A phenylalanine sits in a loop just beyond a helix of the target, a putative restriction endonuclease domain-containing protein from Streptomyces. Together with that helix, a nearby strand and a polar loop, it forms the site for a 63-residue minibinder. None of these binders was made or tested, so every structure and binding effect is a prediction.

Target sequence: MRGEGHTMTAQMEVPVMTEAMRHFEEIDAAFPDLRAEMIDGEIYISTVVTSAHGNMVLTIAAQLLSKWFVMTEVDTVYEGWHGETFLRPDISVADPSFRGTRLRQFPAEEIILAIEVVSESNPENDTRKKVRKYAQAGIPFYLVVDPITGTCLLYSLPEGEGYRATLETDFGKPVPIGEPIDTTLDTSALYTY

Starting binder: MESVKFQFPGGIHVIAPPPEAPDLKGTDFTLLELMKFPDFELIVPLEDADALLEEVEEERRRR

The two are predicted to dock like this:
């Protein structure tokens, strides 16, 4: 049992080791200097992020750190993905009761806000597949930050495989995120690249 | 930005910017040569995972 002082119903769950999970782990290990994700049985392996991408991630994450448990580059799992999807959001936000835990795979149902910063190597269909996966997991907020177009797109009110509400704003405009996050993100320091 | 798709057997493919040297357009690239590009995404269906792993292992053994 690896519940380090949390009041959650969490117990250590040994993942069901599917053939898909085994292949993903082998491929991820074969390319230790690259980033890997899996969506519905397709494995995506990409270059590591640029300095601009890293700076943008930190600029956003810093606004959430005082109130939340904020993670970067942590694998996300969900039983409803059946071992054929593994995502690693640029930023994941969860209840502060997770501080001090050492999970290598974070349960998607405990994520309140997932944030992805678009990179040029990602196909547009990949972004839409991630919307579906996050909604399936019931993640209340999903924010897409797109430095190519200079826009933020906030998805909220998950229902089934989608979100019932969207808000698109340009960089420089605030992004209001409702309860429980209850924070308006300042995007004035974000830039296109 | 412009991206080019490089197709390999099965469903394995790479999305990457075009080669910097114009005379290399249309040239066959090995998978590992493409993965030295500064910006790429490799897509591997699970059914082709073993073929990818064998190719990577064989290529590294030659090096």
């Amino acid at each position: 049992m690896r519940g380090e002082g949390h009041t959650m119903t969490a117990q250590m769950e040994v993942p069901v080791m599917t053939e898909a999970m085994r292949h993903f782990e082998e491929i991820d290990a074969a390319f230790p200097d690259l980033r890997a994700e899996m969506i519905d049985g397709e494995i995506y392996i990409s270059t590591v992020v640029t300095s601009a991408h890293g700076n943008m991630v930190l600029t956003i994450a810093a606004q959430l750190l005082s109130k939340w448990f904020v993670m970067t580059e942590v694998d996300t799992v969900y039983e409803g993905w059946h071992g054929e999807t593994f995502l690693r959001p640029d930023i994941s936000v969860a209840d502060p009761s997770f501080r001090g835990t050492r999970l290598r795979q974070f349960p998607a149902e405990e994520i309140i806000l997932a944030i992805e910063v678009v990179s040029e190597s990602n196909p547009e269909n990949d972004t839409r597949k991630k919307v579906r996966k996050y909604a399936q997991a019931g993640i209340p907020f999903y924010l897409v930050v797109d430095p190519i177009t200079g826009t933020c797109l906030l998805y909220s009110l998950p229902e089934g495989e989608g979100y019932r509400a969207t808000l698109e704003t340009d960089f420089g405009k605030p992004v209001p995120i409702g309860e429980p996050i209850d924070t308006t993100l300042d995007t004035s320091a974000l830039y296109t690249y | 930005m412009e991206s080019v798709k490089f197709q390999f057997p099965g469903g394995i493919h790479v999305i990457a910017p075009p080669p910097e040297a114009p005379d290399l357009k249309g040239t066959d690239f090995t998978l590992l040569e493409l993965m030295k590009f500064p910006d790429f995404e490799l897509i591997v269906p699970l059914e082709d995972a073993d073929a990818l792993l064998e190719e990577v292992e064989e290529e590294r053994r030659r090096r």

At the start, the binder's third strand pairs through backbone hydrogen bonds with target Ile43 and Ile45. Its second helix lies against target His23, Ile27 and that phenylalanine, Phe31. Each round mutates the working design, the best binder so far.

## Round 1: Leucine in the second helix

What does M1H/D39N/A49L do?

Result: It scores far below the starting design. Binder Leu49 reaches beyond target His23 to Ile27 and Ile43, but binder Leu52 and Leu53 lose Ile27, perhaps through crowding. Binder Asn39 also loses aspartate's hydrogen bond to target Thr47, while position 1 still has no steady contact.

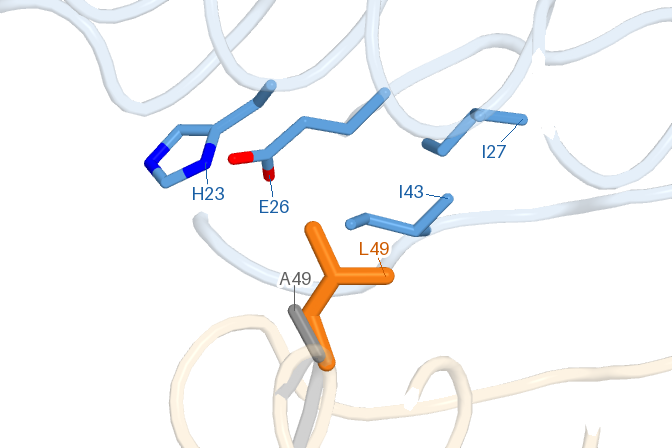
A49L beside target His23, Ile27 and Ile43, with the old side chain gray, the new one orange and target residues blue. Here and below, any dashes link polar atoms that lie close in one sampled model; the text counts only contacts that most of the models share.

## Round 2: Along the pairing strand

How does E41Q/L42I/L46A fare?

Result: It ranks higher and becomes the working design. Binder Gln41 hydrogen-bonds to target Ser46 and removes a negative charge near target Asp126, plausibly easing repulsion. Binder Ile42 and Ala46 preserve their backbone hydrogen bonds. The three mutations' contributions cannot be separated.

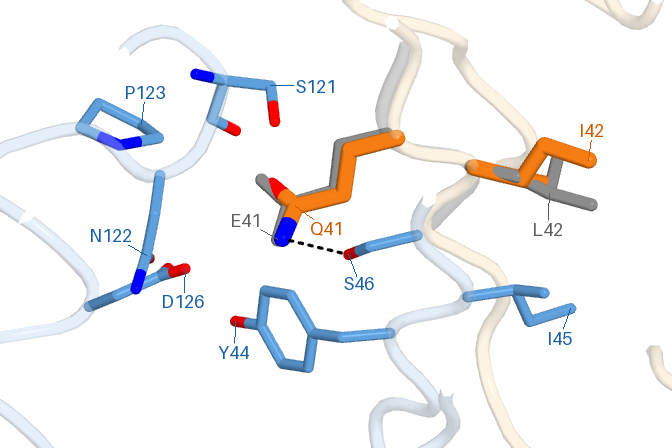
E41Q and L42I with target Tyr44, Ile45, Ser46 and Asp126.

## Round 3: Hydrophobic swaps

What about F40L/I42M/L52F?

Result: This variant is predicted to bind more weakly. Binder Leu40 loses the contact that phenylalanine makes with target Leu34, and neighboring binder Asp39 loses its side-chain hydrogen bonds. These losses may outweigh binder Phe52's fuller contact with target Ile27, Phe31 and Ile45. Binder Met42 maintains the strand pairing.

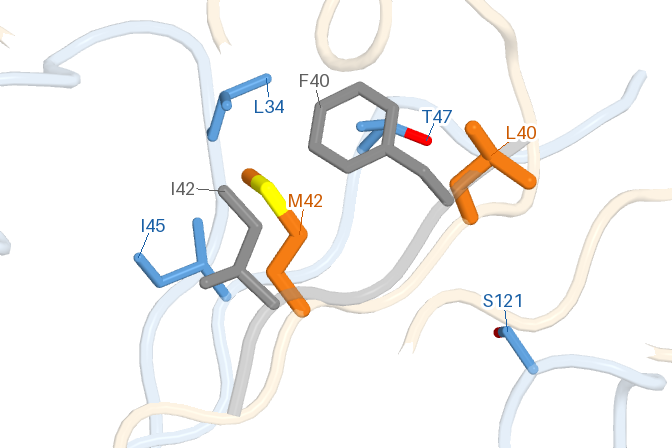
F40L and I42M with target Leu34, Ile45 and Thr47.

## Round 4: Two charges and a tryptophan

Where does S3K/I15W/F40E land?

Result: It ranks far lower, with no reliable binding arrangement. Binder positions 3 and 15 only graze the target beforehand, whereas Phe40 rests against target Leu34. A charge replacing that hydrophobic ring is a plausible cause, though not an isolated one.

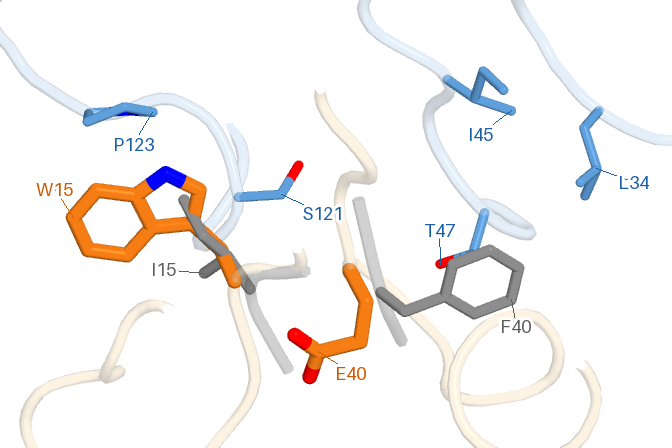
F40E and I15W with target Leu34, Thr47 and Pro123.

## Round 5: Larger side chains

What happens with V44I/P45Y/L53W?

Result: The calculation strongly disfavors it and cannot place the binder with confidence. In the working design, binder Val44 meets target Ile43, Pro45 skims target Glu42, and Leu53 meets target Ile27 and Phe31. Enlarging all three may overfill the interface.

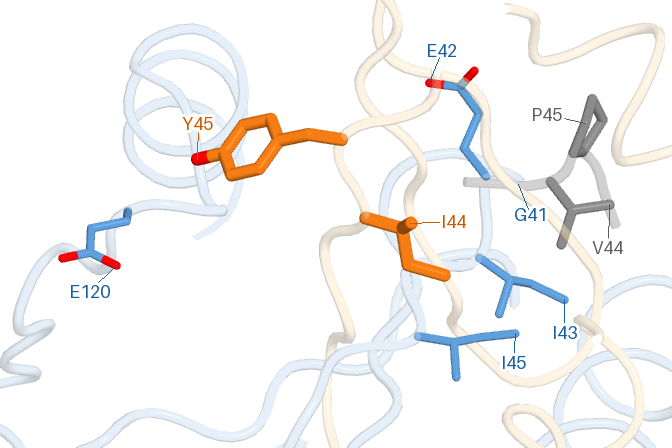
V44I and P45Y, overlaid on the earlier pose, near target Gly41, Glu42 and Ile43.

## Round 6: Three nonpolar positions

How does F40Y/I43E/L52A compare?

Result: It scores far below the working design, and its placement is uncertain. The binder adds a hydroxyl near target Leu34, puts a charge where isoleucine touches target Tyr44, and shortens a side chain near target Phe31. Any of these could disturb hydrophobic packing.

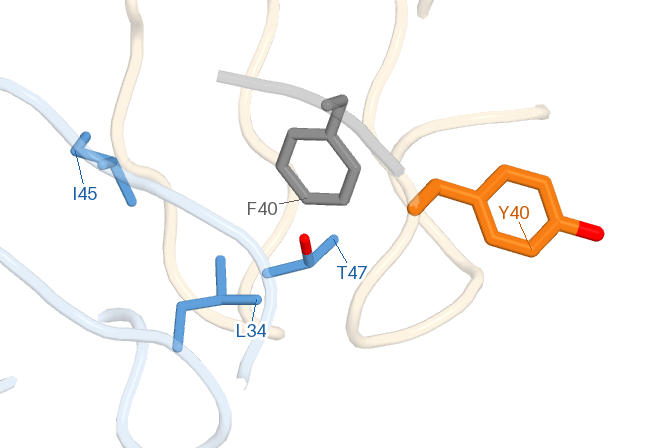
F40Y, overlaid on the earlier pose, near target Leu34, Ile45 and Thr47.

## Round 7: In and beside the strand

What follows from D39A/I43V/P45Y?

Result: Predicted binding is much weaker. Binder Ala39 cannot make aspartate's hydrogen bonds to target Thr47 and Ser121, and binder Gln41 loses its bond to target Ser46. Binder Val43 still touches target Tyr44 and Tyr45 meets target Glu42, apparently without making up the difference.

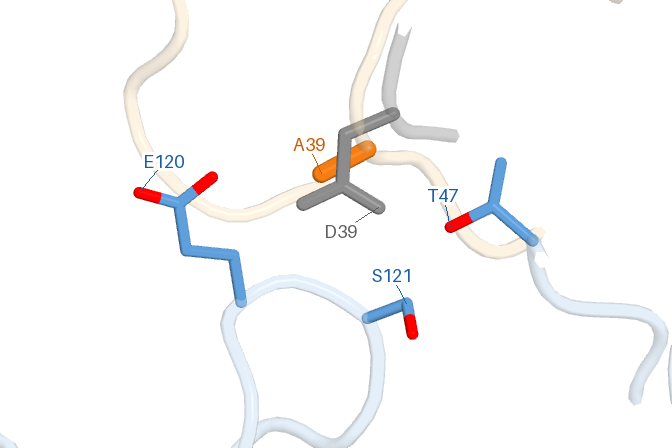
D39A with target Thr47, Glu120 and Ser121.

## Round 8: Tyrosine near the N-terminus

What does S3Y/E55I change?

Result: The calculation favors it, and both mutations carry forward. Where binder Ser3 only brushes target Glu120, Tyr3 hydrogen-bonds to it and lies against both Glu120 and Ser121. A ring tipped with a hydroxyl seems to suit this polar loop. Binder position 55 has no steady contact before or after, though an indirect contribution is possible.

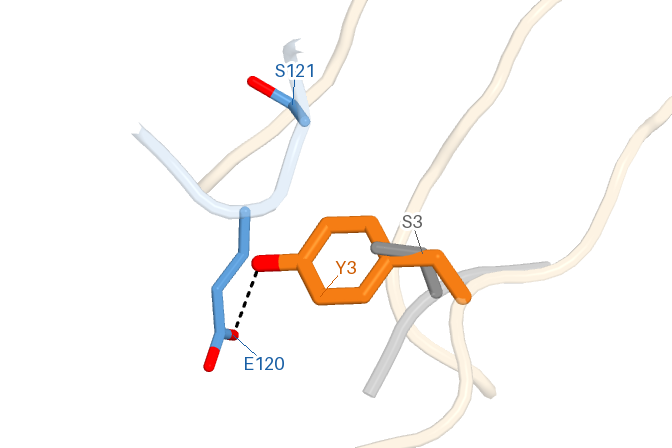
S3Y with target Glu120 and Ser121.

## Round 9: Glutamate and proline

How does the strand respond to Q41E/V44P?

Result: The variant ranks far lower and has no dependable pose. Proline lacks a backbone NH, so it probably disrupts binder Val44's pairing with target Ile43. Binder Glu41 may restore repulsion with target Asp126, but the starting design docks with that glutamate, making proline the likelier cause.

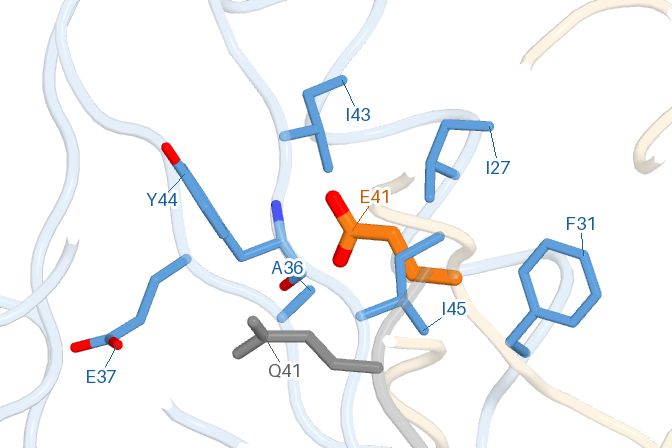
Q41E, overlaid on the earlier pose, with target Ile43, Tyr44 and Ile45.

## Round 10: The binder's loops

What comes of P19H/A21V/F37L?

Result: It is predicted to bind more tightly and becomes the working design. None of the old residues steadily touches the target. Now binder His19 grazes target Glu120 and Leu37 grazes target Thr47, while Val21 stays clear. Binder Tyr3 shifts its hydrogen bond to Glu120's backbone and meets target Pro123. These small changes do not clearly explain the gain.

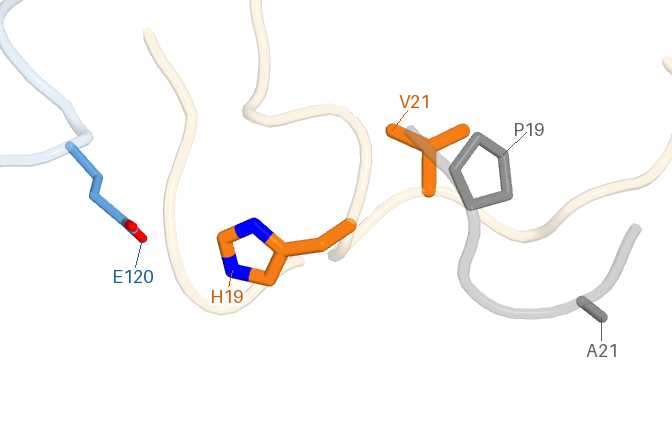
P19H and A21V near target Glu120, with the old binder overlaid on the new pose.

## Round 11: A trim and a loop proline

Does I15V/G26P shift the ranking?

Result: It scores about level, so the working design stays. Binder Val15 has less contact with target Pro123 than isoleucine does, while binder Gln41 gains contact there. Binder position 26 remains off the interface.

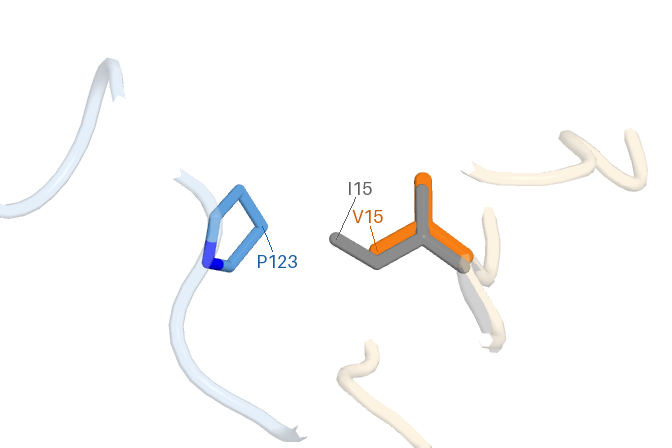
I15V beside target Pro123.

## Round 12: Aromatics on the strand

What is the effect of Q41F/V44Y?

Result: It is strongly disfavored by the calculation. In the working design, binder Gln41 now hydrogen-bonds to target Ser46, Asn122, Asp126 and the backbone of Ser121. Phenylalanine occupies that polar area but cannot supply those bonds, a likely cost. Binder Tyr44 adds contacts with target Ile27 and Ile45, yet binder Tyr3 and Ile15 both lose target Pro123.

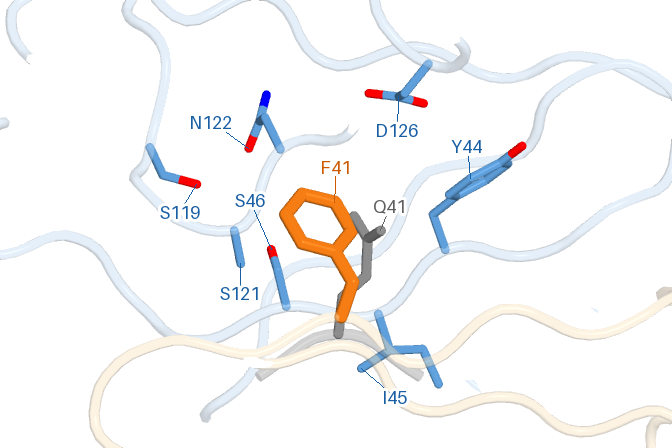
Q41F with target Tyr44, Ser46, Ser121, Asn122 and Asp126.

## Round 13: Acidic residues

How does E20D/D23E/D50R rank?

Result: It ranks about the same and is not kept. Binder Arg50 removes a like-charge pairing with target Glu26 but hardly touches it, forming no salt bridge. Binder Asp20 remains a negative charge near target Glu120, and binder position 23 makes no steady contact.

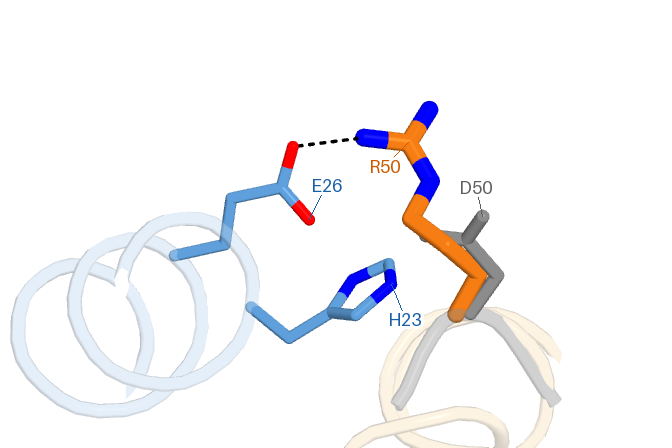
D50R with target His23 and Glu26.

## Round 14: Terminus, loop and helix

What does M1R/P17H/A49M bring?

Result: It scores below the working design. Binder Arg1 gains a salt bridge to target Asp146 and touches Ile148, while binder His17 and Met49 keep their predecessors' partners. However, binder Gln41 loses its hydrogen bonds to target Ser121 and Asp126, which may cost more than the salt bridge returns.

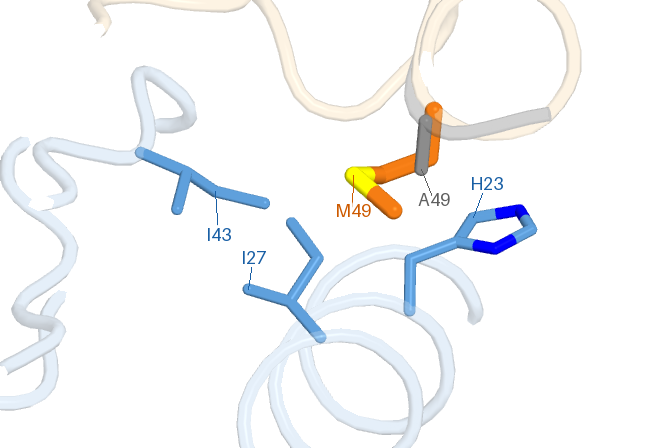
A49M with target His23, Ile27 and Ile43.

## Round 15: A trim and two acids

Where does I15V/T27E/A51D rank?

Result: Predicted binding is essentially unchanged, and the working design stays. Binder Val15 retains contact with target Pro123 this time, and binder positions 27 and 51 have no steady partner before or after.

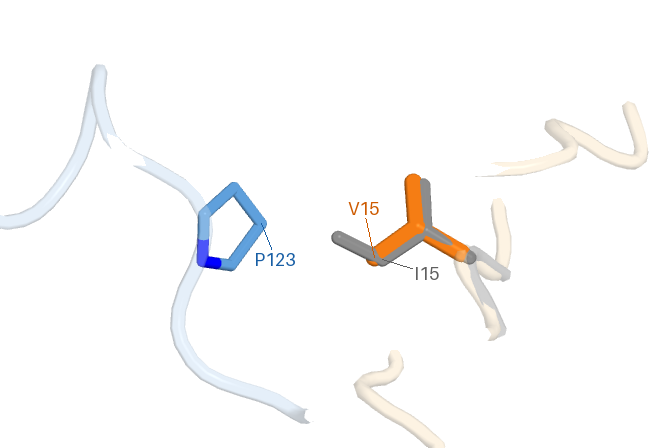
I15V next to target Pro123.

## What this target wants

The best design is the one from round 10, which ranks far higher than the start and has a confidently predicted interface. It carries S3Y/P19H/A21V/F37L/E41Q/L42I/L46A/E55I.

Final binder: MEYVKFQFPGGIHVIAPPHEVPDLKGTDFTLLELMKLPDFQIIVPAEDADALLEIVEEERRRR

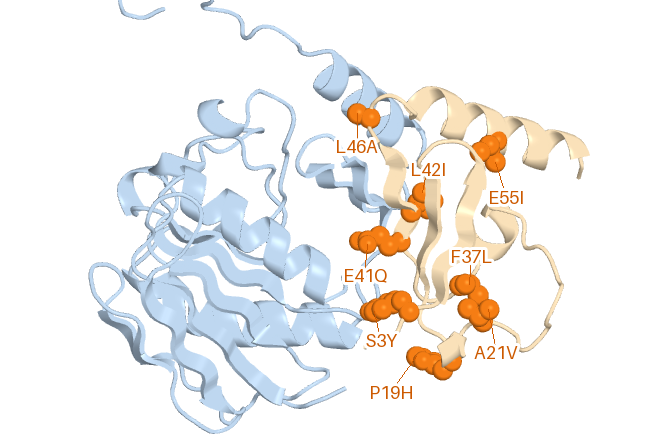
The final complex, with the target pale blue, the binder pale orange and side chains that differ from the start as orange spheres.

The predictions favor a binder that extends the target's sheet. Binder Ile42, Val44 and Ala46 form backbone hydrogen bonds with target Ile45, Ile43 and Gly41, while binder Ile43 rests on target Tyr44. Hydrophobic packing flanks this strand: binder Phe40 meets target Leu34, and binder Met35, Leu52, Leu53 and Val56 gather around target Phe31.

Near the target's acidic Glu120 and Asp126, the favored designs use neutral hydrogen-bonding side chains, binder Tyr3 and Gln41. They also retain binder Asp39, bonded to target Ser121, and a small Ala49 against the target helix. Binder position 15 appears to accept either isoleucine or valine.

Because the mutations come in groups, individual causes remain inferences. Still, the predictions argue against proline or extra bulk at binder position 44, larger residues at 45 and 49, charges at 40 and 43, and giving up Gln41's hydrogen bonds for more packing.